Engineer: The target is a UBN2_3 domain-containing protein from Pentapetalae: MTNIKNWKFITLDIFGKNYLSWILDVKLHLSAKKLRHTIEEENIASNEERVTALIFLRHHIDDGLKYEYRTVENPLELWQNLNDRFEHLKVVVLPKALNDWSQLRLK

The starting design is a 75-residue minibinder: ELSESQKIIIRLYGKSKKGRKLISIFLKWDAMANDPEYSDEEVMEVLLELLKELPEDFDEKFDEGVEIYLEEQAQ

Structure prediction before any mutation:
Amino acid sequence: MTNIKNWKFITLDIFGKNYLSWILDVKLHLSAKKLRHTIEEENIASNEERVTALIFLRHHIDDGLKYEYRTVENPLELWQNLNDRFEHLKVVVLPKALNDWSQLRLK
Amino acid sequence: ELSESQKIIIRLYGKSKKGRKLISIFLKWDAMANDPEYSDEEVMEVLLELLKELPEDFDEKFDEGVEIYLEEQAQ
Repeated sequence: MTNIKNWKFITLDIFGKNYLSWILDVKLHLSAKKLRHTIEEENIASNEERVTALIFLRHHIDDGLKYEYRTVENPLELWQNLNDRFEHLKVVVLPKALNDWSQLRLK
Repeated sequence: ELSESQKIIIRLYGKSKKGRKLISIFLKWDAMANDPEYSDEEVMEVLLELLKELPEDFDEKFDEGVEIYLEEQAQ
């Protein structure tokens, strides 16, 4: 019994505090919908598939993010921009955490 | 109640001590993210801890786990 409607799916927080769960939920739900290829590079998704995936992504992000990326009409581009935004947090946050350890020597 | 993504992670990593540590941090982070008593800063700190524990092959393994999970759900 596969009822994707009953599967929990979170909305991406504007600060990305839940971004890993959101990424995993997107991957699972798009795979279940046979739309995973719409967020893969060099895909051959139809326009109908792209629109469906885009609507899905936009429905599950914070309204502030929806506004910021309002002109993006390709689901792959939206996916990449959101991943870059919050994967950049790994790069920024991780060096910041290491820098915070370094701040102990400056205090 | 566990989400489907959480069930997949538990299936992938529940057999080893290191994997169970990853699961523990993941569930802690998820619980904190949904609890209004935790500040955004506190949640982000646990997320950083979680990201440090993620294996380099996590994305590939999760994708594989998704395919297995969906195949099981179909039959």

How does it sit?

Analyst: Its four helices gather around the target's Leu20, Leu24 and Leu28. Helices 1 and 4 also reach the target's Trp7, while helix 3 lies by Lys17, Tyr19 and the stretch from Leu89 to Leu94. All structures and outcomes here are computed, with no experiment behind them.

Engineer: Do the binder changes Glu4 to Asp and Phe26 to Ser undermine what the design already does well?

Analyst: Yes, the predicted interface is far worse. The shorter Asp4 keeps the target's Leu28 but misses Trp7, which the binder's Tyr69 also loses. Ser26 gives up phenylalanine's hold on the target's Leu20 and Leu24. Either loss could be responsible.

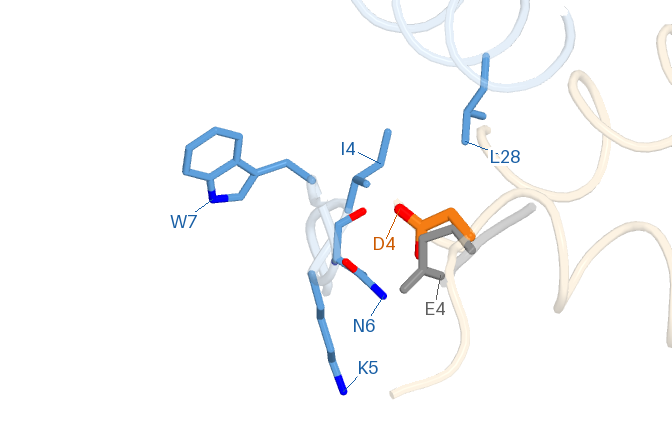
Glu4 to Asp near the target's Trp7 and Leu28, with the old side chain gray, the new one orange and target residues blue. These views use one predicted model apiece and draw its polar contacts as dashes; a bond that most other predictions lack is treated as absent in the text.

Engineer: Are Glu1 to Met and Phe62 to Leu likely to reinforce the interaction?

Analyst: No, they likely weaken it greatly. Glu1 only grazes the target's Lys8, whereas Phe62 rests on Leu24 and Lys27, making it the likelier loss. The mutant cannot be placed reliably, so its contacts are unknown.

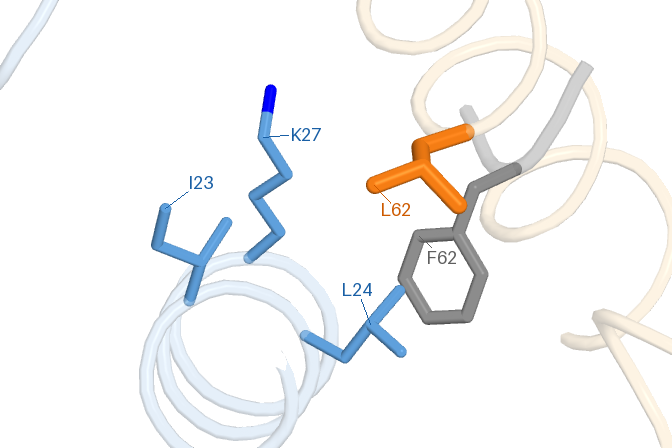
Phe62 to Leu beside the target's Ile23, Leu24 and Lys27.

Engineer: Do Glu4 to Leu and Asp63 to Trp compromise recognition?

Analyst: Yes, severely, in the prediction. Leu4 keeps the same partners. Trp63 lies against the target's Lys27, Arg36 and Ile39 but cannot form aspartate's salt bridges to the first two. The binder's Glu67 picks up Arg36, apparently without compensating, and its Tyr69 and Leu70 lose the target's Trp7.

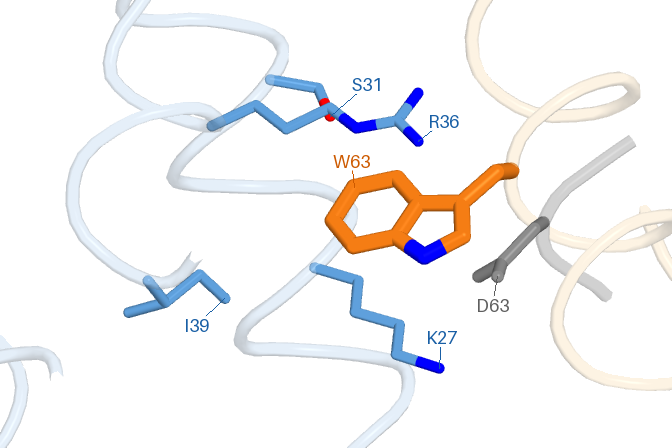
Asp63 to Trp among the target's Lys27, Arg36 and Ile39.

Engineer: Would Val43 to Glu with Glu67 to Ser undercut the design?

Analyst: Yes, it is predicted to do worse. Val43 nestles against the target's Lys17, while Glu43 hardly reaches it despite the opposite charge. Ser67 drops a faint contact with the target's Ser31. The binder's Phe26 and Trp29 also lose the target's Leu20, which may matter more.

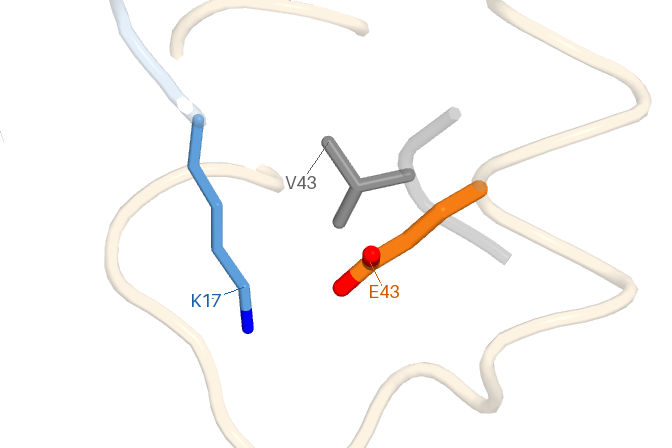
Val43 to Glu by the target's Lys17, with the old binder laid onto the new pose.

Engineer: Might Leu48 to Phe and Leu51 to Phe strengthen the interaction?

Analyst: No, it likely stays about the same. Phe48 keeps the target's Leu94 but loses Val93, and Phe51 keeps Lys90 but loses Tyr19. Both remain hydrophobic, which may be enough here.

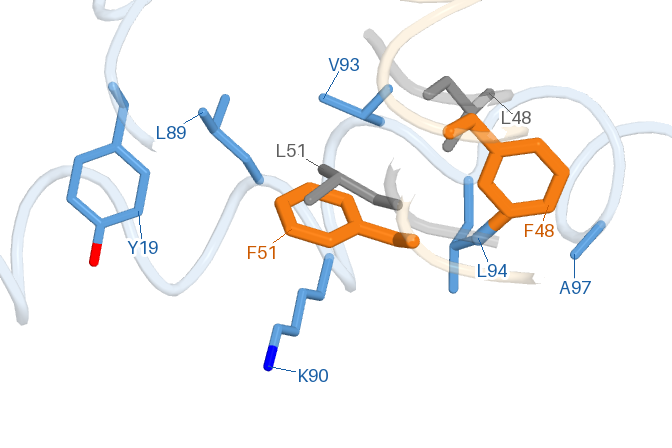
Leu48 to Phe and Leu51 to Phe near the target's Tyr19, Lys90, Val93 and Leu94.

Engineer: Does recognition suffer with Met44 to Leu and Glu67 to Lys?

Analyst: No, predicted recognition is essentially unaffected. Leu44 stays on the target's Leu89 and trades Lys17 for Leu94, preserving a nonpolar contact. Lys67 finds no lasting partner, but the glutamate had little to lose.

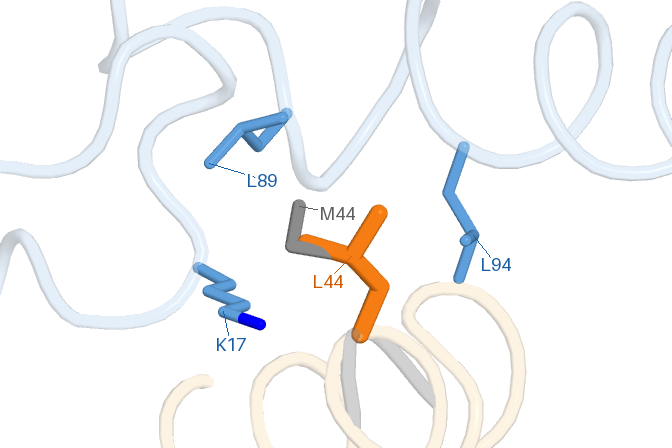
Met44 to Leu near the target's Lys17, Leu89 and Leu94, with the old binder laid onto the new pose.

Engineer: Do Val43 to Ile and Leu48 to His erode what works?

Analyst: No, the mutant keeps pace in the prediction. Ile43 meets the target's Lys17 as valine does. His48 leaves Val93 and only brushes Leu94, suggesting those target contacts are dispensable.

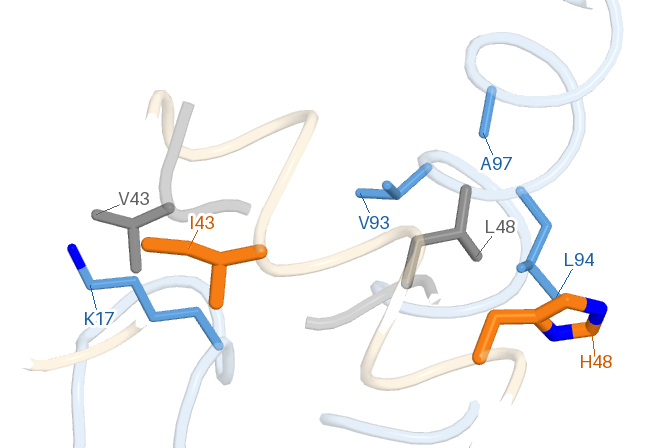
Val43 to Ile and Leu48 to His near the target's Lys17, Val93 and Leu94.

Engineer: Is the interaction likely to gain from Phe26 to Asp with Leu51 to Phe?

Analyst: No, it is likely much weaker. Asp26 abandons the target's Leu20 and Leu24 and just skims Ser21. Phe51 again rests on Lys90. Since Phe51 was tolerated earlier, suspicion falls on replacing a ring beside the target's leucines with a small, charged group.

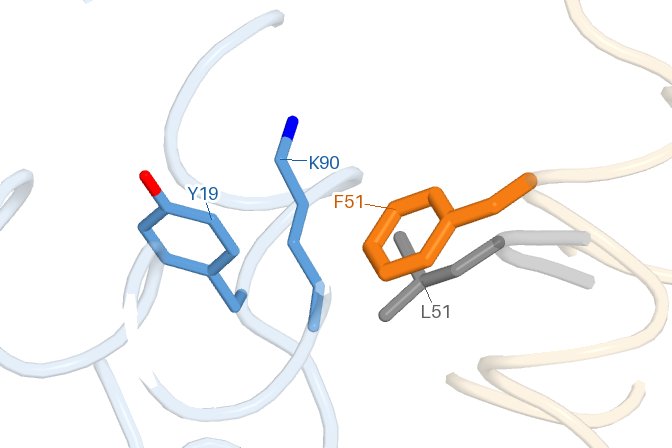
Leu51 to Phe beside the target's Tyr19 and Lys90.

Engineer: Do Ala33 to Ile and Glu45 to Ala impair recognition?

Analyst: No, predicted recognition improves, and this becomes the best design so far. Ala33 scarcely reaches the target's Lys17, while the larger Ile33 settles against Asn18. Position 45 has no stable target contact either way. The added packing is a plausible cause, though removing a charge could contribute.

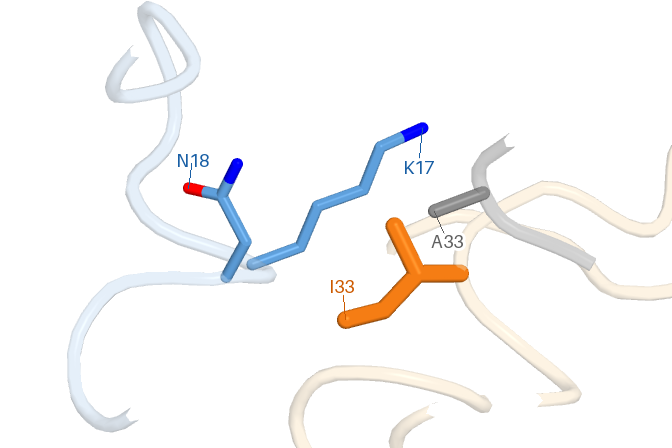
Ala33 to Ile next to the target's Lys17 and Asn18.

Engineer: On that design, do Glu4 to Leu and Phe62 to Val undermine anything?

Analyst: Yes, the prediction is far worse. Leu4 still meets the target's Trp7 and Leu28, but the small Val62 keeps only Leu24, losing Lys27. The binder's Phe26 and Phe58 lose the target's Leu20 and Leu24 respectively, so the central packing seems disturbed despite new polar links to Lys27.

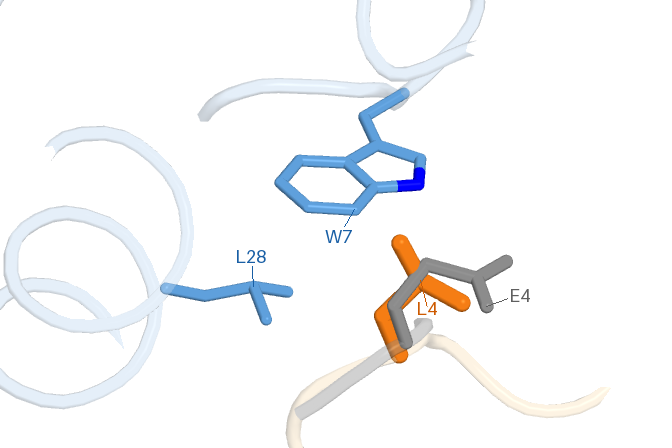
Glu4 to Leu against the target's Trp7 and Leu28.

Engineer: Could Tyr38 to Gln and Phe62 to Leu tighten the interaction?

Analyst: No, they likely loosen it greatly against the best design so far. Position 38 stays clear of the target. Leu62 retains the target's Leu24 and Lys27, yet the binder's Phe26 and Phe58 both lose Leu24. A large ring at 62 may support its neighbours.

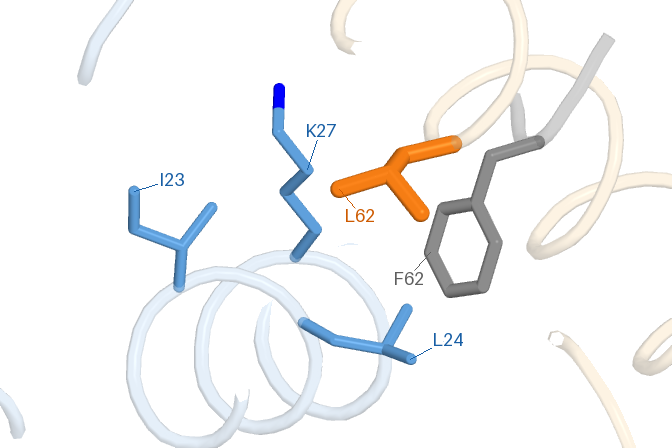
Phe62 to Leu by the target's Ile23, Leu24 and Lys27.

Engineer: Is recognition compromised by Leu47 to Gln and Leu51 to Phe?

Analyst: No, it improves in the prediction, giving a new best design so far. Leu47 makes only glancing contacts, whereas the amide of Gln47 hydrogen-bonds to the target's backbone at Gly16, Tyr19 and Leu20. Phe51 adds Tyr19 and Leu89 to leucine's partners, Leu20 and Lys90. Earlier mutants with Phe51 showed no gain, so glutamine or the combination probably matters.

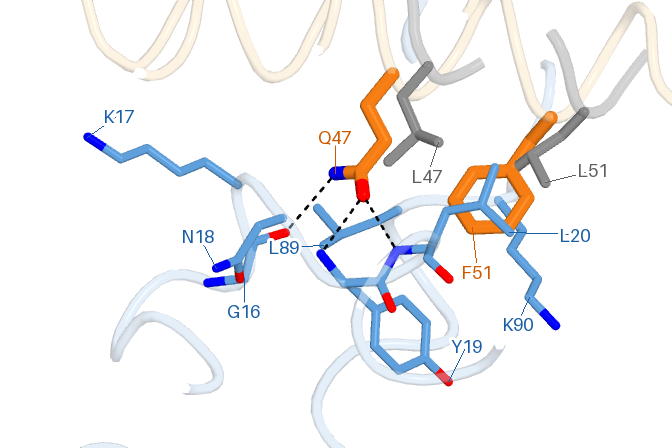
Leu47 to Gln and Leu51 to Phe near the target's Gly16, Tyr19, Leu20, Leu89 and Lys90.

Engineer: Do Ser5 to Arg and Lys28 to Ala set that design back?

Analyst: Yes, the predicted interface is worse. Arg5 replaces serine's hydrogen bond to the target's Asp25 with a salt bridge and also bonds to Ser21. The binder's position 28 has no target partner. Its Glu1 loses a backbone bond to the target's Lys8, but the contacts don't clearly explain the decline.

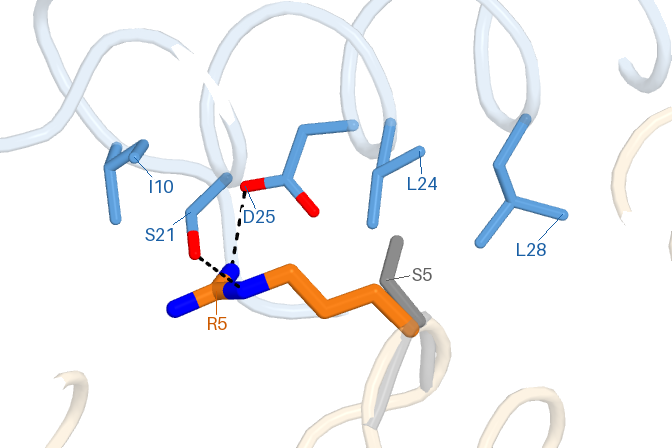
Ser5 to Arg near the target's Ser21, Leu24 and Asp25.

Engineer: Are Leu48 to Ala and Phe62 to Trp likely to bolster the interaction?

Analyst: No, it likely stays level with the best design so far. Ala48 has only light contacts where leucine rests on the target's Val91. Trp62 keeps the target's Leu24 and Lys27, consistent with a large aromatic suiting that spot.

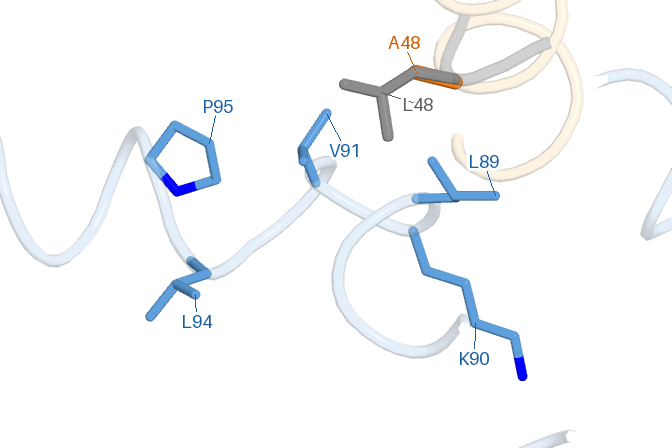
Leu48 to Ala near the target's Leu89, Val91 and Leu94.

Engineer: Do Met44 to Lys and Phe62 to Trp harm recognition?

Analyst: Yes, predicted recognition falls sharply. Trp62 keeps its partners, but Lys44 loses the target's Lys17 and Leu89, and the binder's Trp29 loses its bond to the Lys17 backbone. Trp62 was just tolerated, so the likely cause is a positive charge beside a target lysine and leucine.

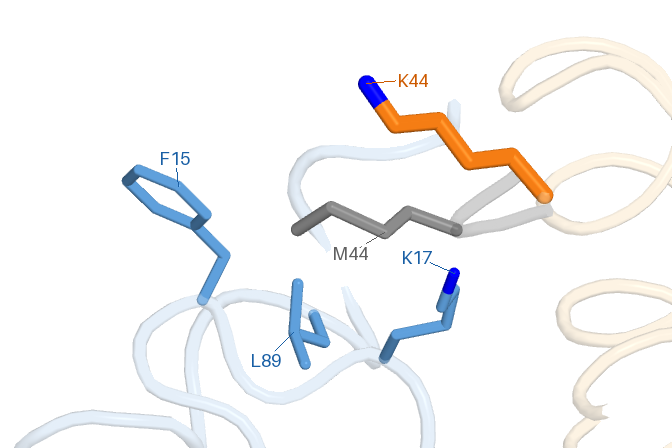
Met44 to Lys near the target's Phe15, Lys17 and Leu89.

Engineer: Do Ser5 to Arg and Glu37 to Ser detract from the best design so far?

Analyst: Yes, the mutant is predicted to be worse. Position 37 stays off the target. Arg5 again forms a salt bridge with the target's Asp25, but the binder's Ile9 loses Leu24 and its Trp29 loses Asn18 and the Lys17 backbone bond. Arginine's bulk may displace useful contacts.

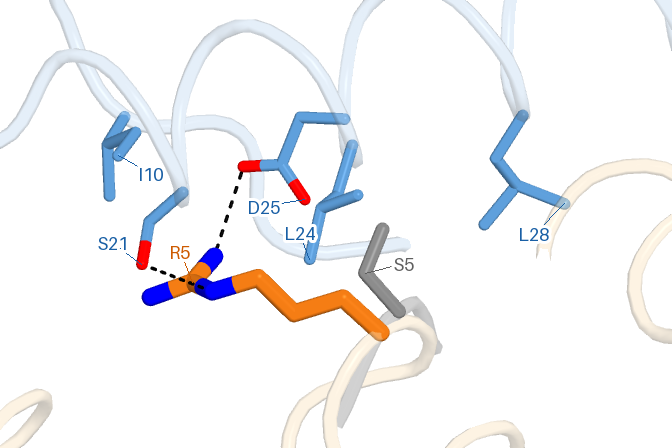
Ser5 to Arg among the target's Ile10, Ser21, Leu24 and Asp25.

Engineer: Which design is best overall?

Analyst: The one carrying Ala33 to Ile, Glu45 to Ala, Leu47 to Gln and Leu51 to Phe, whose predicted interface is confident and far better than the starting one: ELSESQKIIIRLYGKSKKGRKLISIFLKWDAMINDPEYSDEEVMAVQLELFKELPEDFDEKFDEGVEIYLEEQAQ

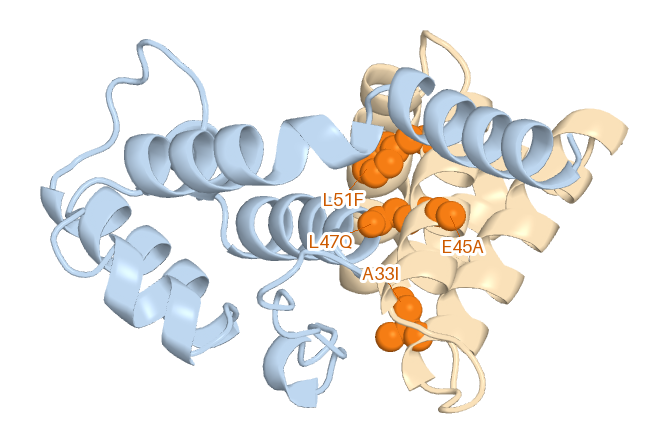
The final complex, with the target pale blue, the binder pale orange and the changed side chains as orange spheres.

Engineer: So what does this target want?

Analyst: The predictions favor large aromatics at binder positions 26 and 62, over the target's Leu24. Near the target's Lys17 to Leu20, they favor Ile33, nonpolar side chains at 43 and 44, and Gln47 bonding to the backbone alongside Phe51. The best design also keeps Trp29 there, Asp40, Asp59 and Asp63 facing the target's Lys17, Lys27 and Arg36, and Glu4, Tyr69 and Leu70 on its Trp7. Binder position 48 is permissive. Since changes came in pairs, the warnings are inferences: avoid small polar residues at 26, smaller side chains at 62, Glu43, Lys44, Trp63, Arg5, and Asp or Leu at 4.